# Review of nanobody variants against a lipoprotein

The target was a lipoprotein, possibly represented here by a single domain.

Target sequence: MTHSTFSWKALLVTAALTLPTLAFAAEPAMTQNGLLVDHSGKTLYTFDKDADGKSVCKDQCATNWPPLKAESTDKSMGDWTVITRDDQTSQWAYKGKPVYTYKDDHKAGDKSGDGKGGAWHVIKP

Starting nanobody (VHH): DVQLVESGGGLVQAGGSLRLSCAASGFTFSSSHLYWGRQAPGKGREWVSGIFGESGGIAYASSVKGRFTISRDNAKNTLYLQMNNLKPEDTALYYCAKPVRGDGGRAGAGAEYYWGQGTQVTVSS

Structure prediction before any mutation:
């Protein structure tokens, strides 16, 4: 008998199956406690001064309220659409309104941006 | 080596219940973002629910809120999904997932995840 015997060829296969990395082809948000959050649990906001599906939040505003980033190849999905910002980057919009996070929300569930300036609001889907 | 192994799927009548488990190893379980996703035949993979890092914040997709409950047992390194009031549209291959990078928070094409092999859930009418 040649012996070699097949003994552990199968062991190597199991280690190789520890999972390919895949991106979700899914909505950019989930709901936590009745509010839209991104996939790390950061609360999402709209800005009342945005109009006609366009973001007016740029420069320092966008530093304080980072746009919810999309890729130019992302496709509309339910109530979510992709808009192009003035700097040619892409941003998600929900029901036609551009969507943002807030820089001072440091952990999942923080919503310290709600009501800021009378114009920033959490999103209740 | 990150490993995620789902179990608990099966065939169930509409209105029934199932509990899915995901045994995890190869990373710090209690501080990682952990998710359930699913993929129905002919559709893209979608988020179902998530538990966020050390905060333990919990989020659900709108289609399952009120029917599904995510939980984890840090002592057993196991993520759970209790699924109640199942509907035929819940039929899918269910996966657990963990971000490749710790933050997991980017929507869209830039985020990468480890995935399990999946466990099939079939809900008959």
């Amino acid at each position: 008998m040649t012996h070699s015997t097949f003994s552990w060829k199968a062991l190597l296969v199991t280690a190789a199956l520890t999972l390919p990395t895949l991106a979700f082809a899914a909505e950019p948000a989930m709901t936590q406690n009745g509010l839209l959050v991104d996939h790390s649990g950061k609360t999402l906001y709209t800005f009342d001064k945005d109009a006609d599906g366009k973001s007016v939040c740029k420069d320092q505003c966008a530093t304080n309220w980072p746009p919810l980033k999309a890729e130019s190849t992302d496709k509309s999905m339910g109530d979510w659409t992709v808009i192009t910002r003035d700097d040619q980057t892409s941003q998600w919009a929900y029901k036609g309104k551009p969507v943002y996070t807030y820089k001072d929300d440091h952990k999942a569930g923080d919503k310290s941006g709600d009501g800021k300036g009378g114009a920033w609001h959490v999103i209740k889907p | 080596d990150v490993q995620l192994v789902e179990s608990g799927g099966g065939l169930v009548q509409a209105g029934g219940s199932l509990r899915l488990s995901c045994a995890a190893s190869g990373f710090t379980f209690s501080s990682s973002h952990l998710y359930w996703g699913r993929q129905a035949p002919g559709k893209g993979r979608e988020w179902v629910s998530g538990i966020f890092g050390e905060s333990g914040g919990i989020a659900y997709a709108s289609s399952v809120k009120g029917r599904f409950t995510i939980s984890r047992d840090n002592a057993k390194n196991t993520l759970y999904l209790q699924m109640n009031n199942l509907k035929p549209e819940d039929t899918a291959l269910y996966y657990c997932a963990k971000p490749v990078r710790g933050d997991g928070g980017r929507a869209g094409a830039g985020a990468e995840y480890y995935w399990g092999q999946g466990t099939q859930v079939t809900v008959s009418s």

The site on the target comprised strand residues Met30, Thr31, Gln32 and Val37, together with loop residues Leu22 to Glu27, Asn33, Asp38 to Gly41 and Ala108. Numbering runs sequentially along each chain and follows no antibody scheme.

All structures and binding effects described here were computed, and none was measured in an experiment. Each step made one change to the binder and was compared with the baseline, meaning the best design up to that point.

## 1. Y35T

In the binder's CDR1, Tyr35 lay against target His39 and hydrogen-bonded to its backbone. Per the model, Y35T probably impaired recognition of the target, and it was not kept. The variant could not be placed reliably on the site. Threonine retains a hydroxyl, but was likely too short to reach the same backbone partner.

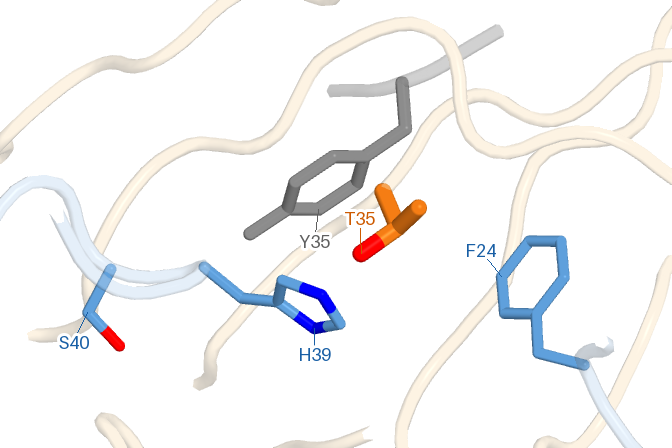
Y35T near target Phe24, His39 and Ser40, with the old side chain in gray, the new one in orange and target residues in blue. In every panel, a dashed line is a polar contact in that particular model; the discussion ignores those that don't recur across predictions.

## 2. F52V

Phe52 in the binder's CDR2 contacted target Val37, His39, Ser40, Gly41 and Ala108. Placed in the baseline, F52V seemed unfavorable to predicted binding, so phenylalanine stayed. No dependable binding geometry emerged. Valine is also hydrophobic, but presumably could not span the patch that the ring had covered.

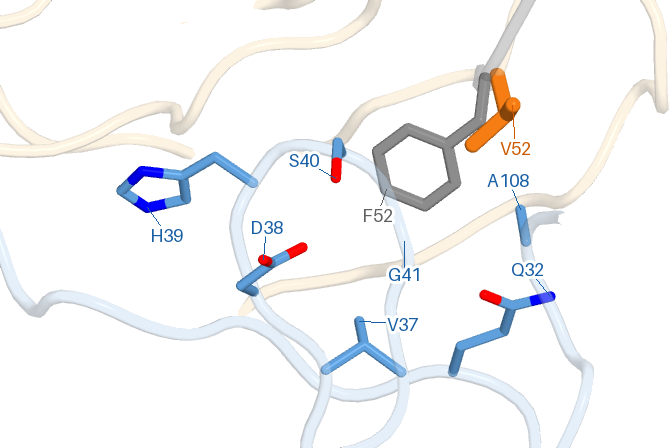
F52V laid onto the earlier design's pose, with target Gln32, Val37 to Gly41 and Ala108.

## 3. Y114D

Y114D replaced a CDR3 tyrosine that rested on target Leu19. The variant was predicted to preserve affinity, and the baseline stood. Asp114 found no lasting partner, while binder Arg45 gained a backbone-to-backbone hydrogen bond with target Ala25. Either the leucine contact was worth little or the new bond offset its loss.

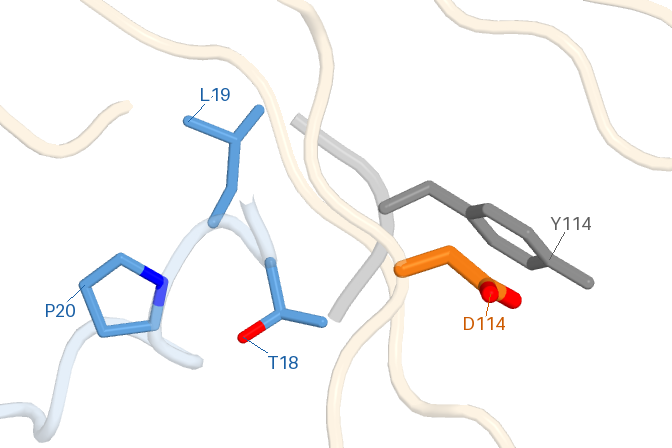
Y114D beside target Thr18, Leu19 and Pro20.

## 4. Y35W

Y35W put a larger aromatic in place of binder Tyr35, the hydrogen-bonding partner of target His39. The model indicated that this probably weakened recognition, and tyrosine was retained. The resulting complex was too uncertain to yield contacts. Since threonine had also scored below tyrosine, the position appeared to need a particular reach, perhaps with a hydroxyl at its tip.

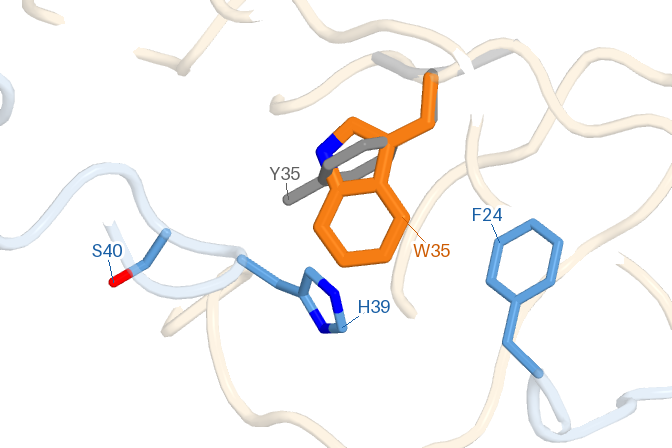
Y35W superimposed on the earlier design's pose, with target Phe24, His39 and Ser40.

## 5. Y113R

Tyr113 in the binder's CDR3 only grazed target Pro20, Thr21 and His39. Y113R appeared unfavorable to modelled binding and was set aside. The variant had no well-defined position on the target, and the sparse original contacts did not explain the loss. The tyrosine may have supported the shape of CDR3, or a positive charge may have been unwelcome there.

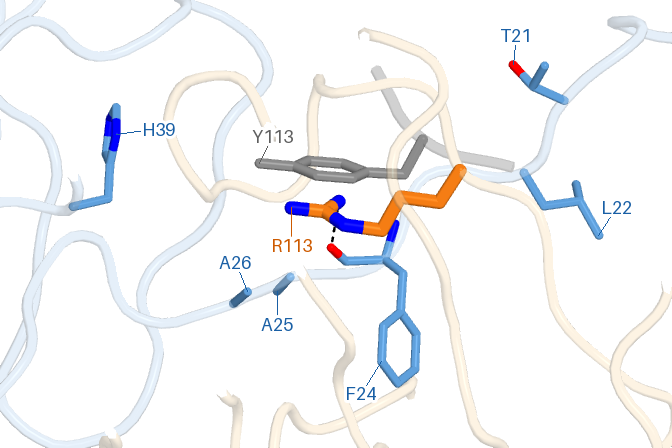
Y113R with target Thr21, Leu22, Phe24 to Ala26 and His39.

## 6. G50A

G50A added a methyl group to a CDR2 glycine that scarcely reached target Met30. The variant was predicted to enhance affinity and became the baseline. Ala50 now packed against Met30 and the binder shifted: its Arg45 gained a backbone-to-backbone hydrogen bond with target Ala25, while its Tyr35 lost packing against target His39. The methyl plausibly filled a small hydrophobic gap, although the repositioning may also have contributed.

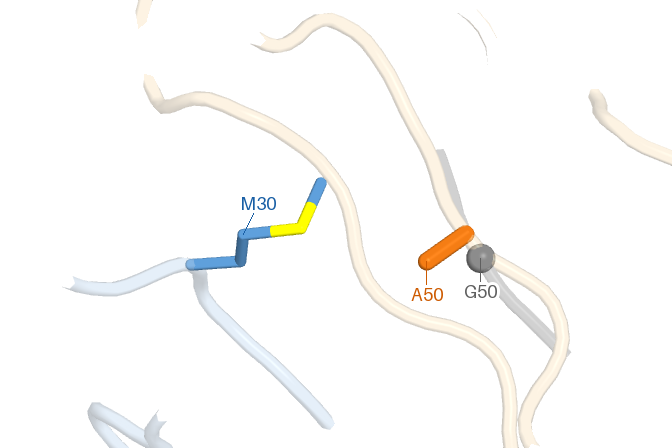
G50A next to target Met30.

## 7. F52D

In this baseline, binder Phe52 covered target Gln32, Val37, His39, Ser40 and Gly41. Per the model, F52D probably impaired recognition severely, and it was rejected. No trustworthy arrangement of the complex was obtained. Like valine, aspartate gave up the broad ring, and it likely added the cost of burying a charge with no clear counterpart.

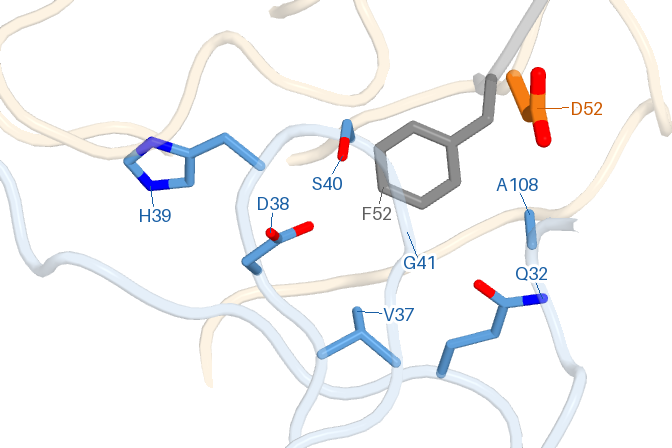
F52D laid onto the earlier design's pose, among target Gln32, Val37 to Gly41 and Ala108.

## 8. A59S

Ala59 in the binder's CDR2 nestled against target Met30 and Gln32. Introduced into the baseline, A59S seemed highly unfavorable to predicted binding, and alanine stayed. The model could not settle the variant on the site with confidence. Serine adds only a hydroxyl, which suggested that the spot was too tight, or too shielded from water, for a polar group.

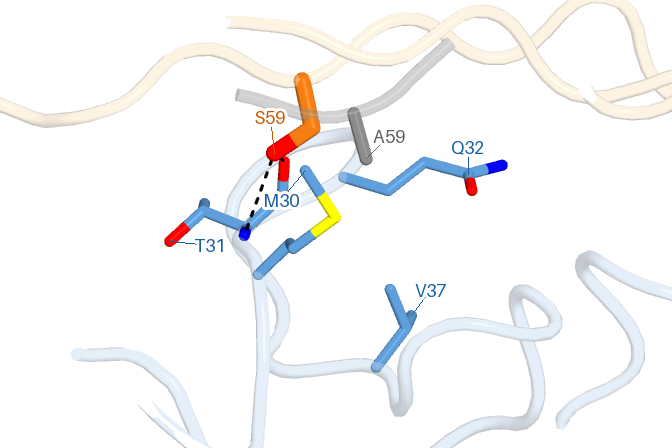
A59S with target Met30, Thr31, Gln32 and Val37.

## 9. H33Y

H33Y exchanged the CDR1 histidine that leaned on target Ser40 for tyrosine. The prediction classed this variant as strongly affinity-enhancing, and it became the baseline, with G50A retained. Tyr33 still lay against Ser40, the binder moved, and its Phe52 lost contact with target Val37. These contacts did not account for so large a gain, though the bigger ring may have fitted the loop around Ser40 more closely.

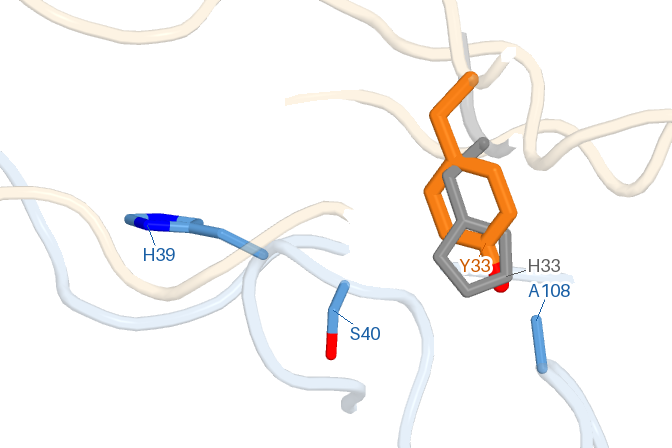
H33Y near target His39, Ser40 and Ala108.

## 10. I58T

Binder Ile58, in CDR2, made only glancing contact with target Thr31 and Gln32. According to the model, I58T probably left recognition intact, and it was not carried forward. Thr58 remained just as peripheral. Binder Phe52 regained target Val37, while binder Trp47 lost its packing on target Met30. The hydrophobic bulk of isoleucine apparently contributed little here.

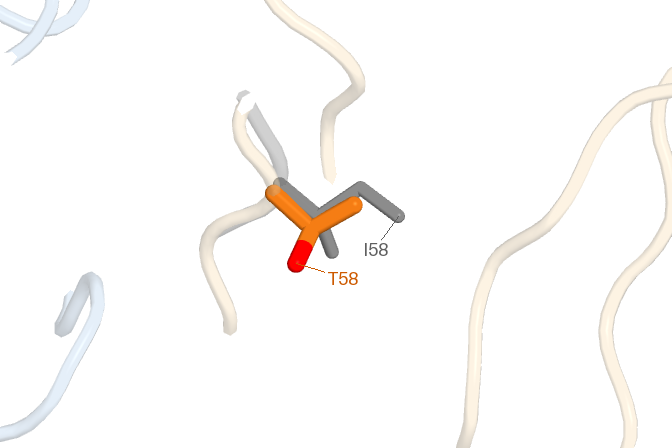
I58T, with no target residue close enough to be drawn.

## 11. A109V

Ala109 in the binder's CDR3 brushed target Glu71, outside the main site. A109V seemed inconsequential for computed binding, so the baseline was unchanged. Val109 made no persistent contact with the target, and its extra hydrophobic surface presumably had nothing to cover.

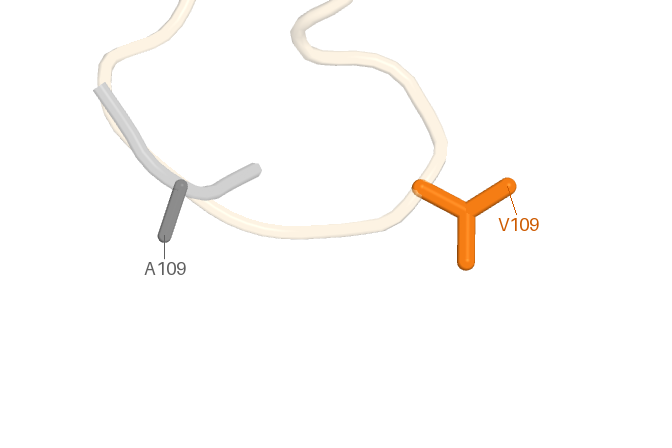
A109V with the old binder laid onto the new pose and no target residue near enough to show.

## 12. R106I

R106I removed a CDR3 arginine that lay along target Leu68 and Lys69 and hydrogen-bonded to the Lys69 backbone. The variant was computed to be affinity-preserving and was not adopted. Ile106 held no steady contact, while binder Phe52 again reached target Val37. The arginine's interactions probably added little net benefit, as is common for flexible side chains away from an interface's core.

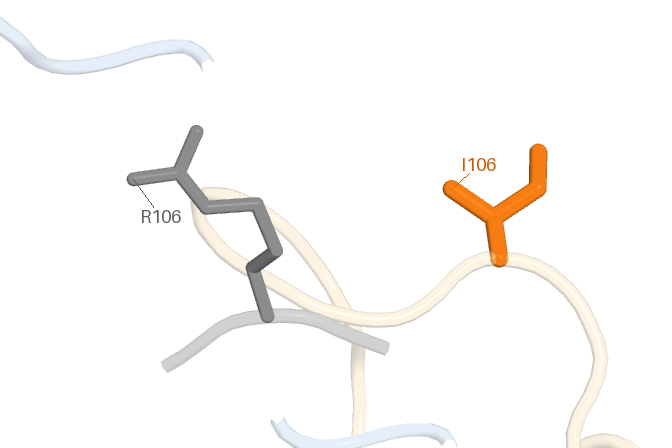
R106I with the old binder superimposed on the new pose and no target residue within drawing range.

## 13. G57M

Gly57 in the binder's CDR2 was in marginal contact with target Gln32. Per the model, G57M probably left recognition much as it was, and glycine stayed. Met57 packed against target Gln32 and Ala108, and the binder shifted. The added contact may have been offset by the cost of ordering a long side chain or of losing glycine's backbone freedom.

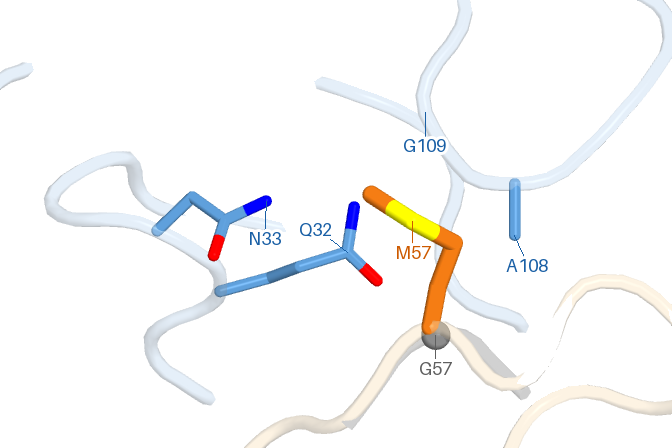
G57M with target Gln32, Asn33, Ala108 and Gly109.

## 14. R106G

R106G deleted the side chain of binder Arg106, which engaged target Leu68 and Lys69. The change appeared to make little difference to predicted binding, and the baseline held. Gly106 had no stable partner on the target, and binder Phe52 recovered target Val37. With isoleucine and glycine both tolerated, neither charge nor size seemed important at this position.

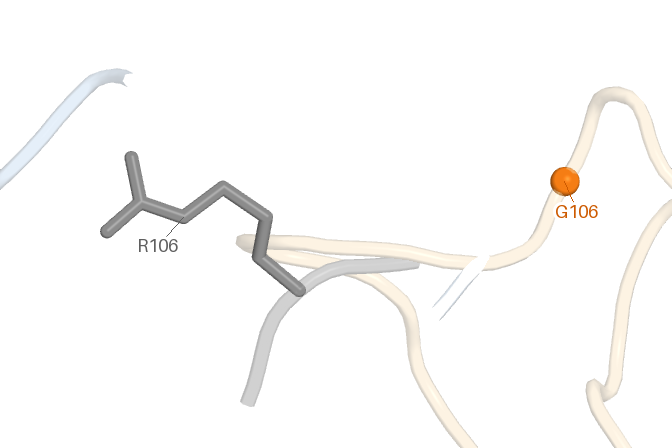
R106G with the old binder laid onto the new pose and no target residue close enough to appear.

## 15. I58P

I58P introduced proline at the CDR2 isoleucine that skimmed target Thr31 and Gln32. The variant was predicted to raise affinity and became the baseline. Pro58 itself only grazed target Thr31, Gln32 and Asn33, but the backbone of binder Gly57 gained a hydrogen bond to Gln32, and binder Phe52 regained target Val37. That last contact had also returned in neutral variants, so it was unlikely to be the main cause. Proline more probably held the neighboring backbone in a shape suited to the new bond, a restraint that threonine would not impose.

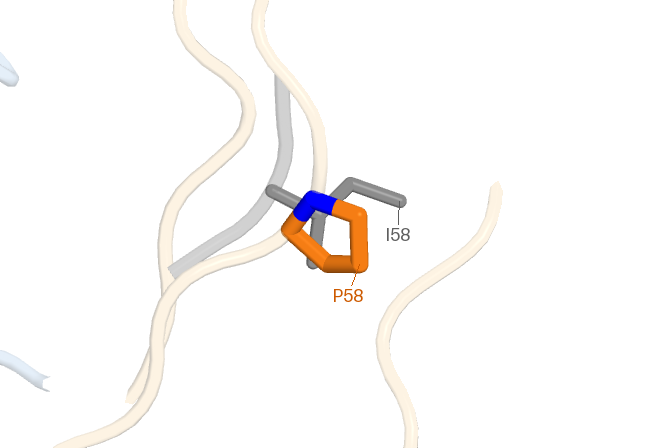
I58P, with no target residue near enough to be shown.

## The best design and what the target favored

The highest-ranked design carried G50A, H33Y and I58P. Its predicted binding was far better than that of the starting nanobody, and its interface was modelled with confidence.

Final sequence: DVQLVESGGGLVQAGGSLRLSCAASGFTFSSSYLYWGRQAPGKGREWVSAIFGESGGPAYASSVKGRFTISRDNAKNTLYLQMNNLKPEDTALYYCAKPVRGDGGRAGAGAEYYWGQGTQVTVSS

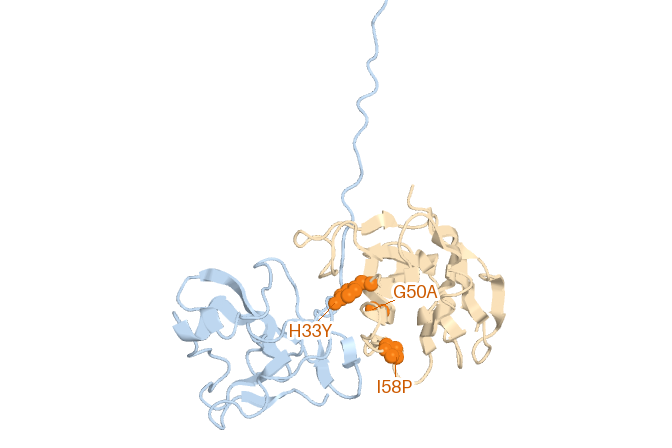
The whole final complex, with the target in pale blue, the binder in pale orange and side chains that differ from the start as orange spheres.

The predictions favored aromatic binder residues around the target's His39 and Ser40. Tyr33 lay on Ser40, Tyr35 hydrogen-bonded to the His39 backbone, and Phe52 covered both residues along with target Gln32, Val37, Gly41 and Ala108. Beside target Met30, they favored small nonpolar side chains, with alanine preferred to glycine at binder position 50 and to serine at 59. Proline was preferred at 58, probably for its effect on the backbone, between the hydrogen bonds from binder Gly57 to target Gln32 and from binder Tyr60 to target Thr31.

The binder's framework supplied much of the remaining interface, although no step tested it. Trp47 packed against target Met30 and His39, Arg45 and Trp115 met target Phe24, and the Arg45 backbone paired with target Ala23 and Ala25. Binder positions 106, 109 and 114 in CDR3 tolerated the changes tried without predicted benefit, as did position 57 in CDR2.

The predictions argued most strongly against aspartate at binder position 52 and a hydroxyl at 59. They also disfavored shrinking Phe52 to valine, replacing Tyr35 with threonine or tryptophan, and exchanging Tyr113 for arginine, even though that tyrosine made little direct contact with the target.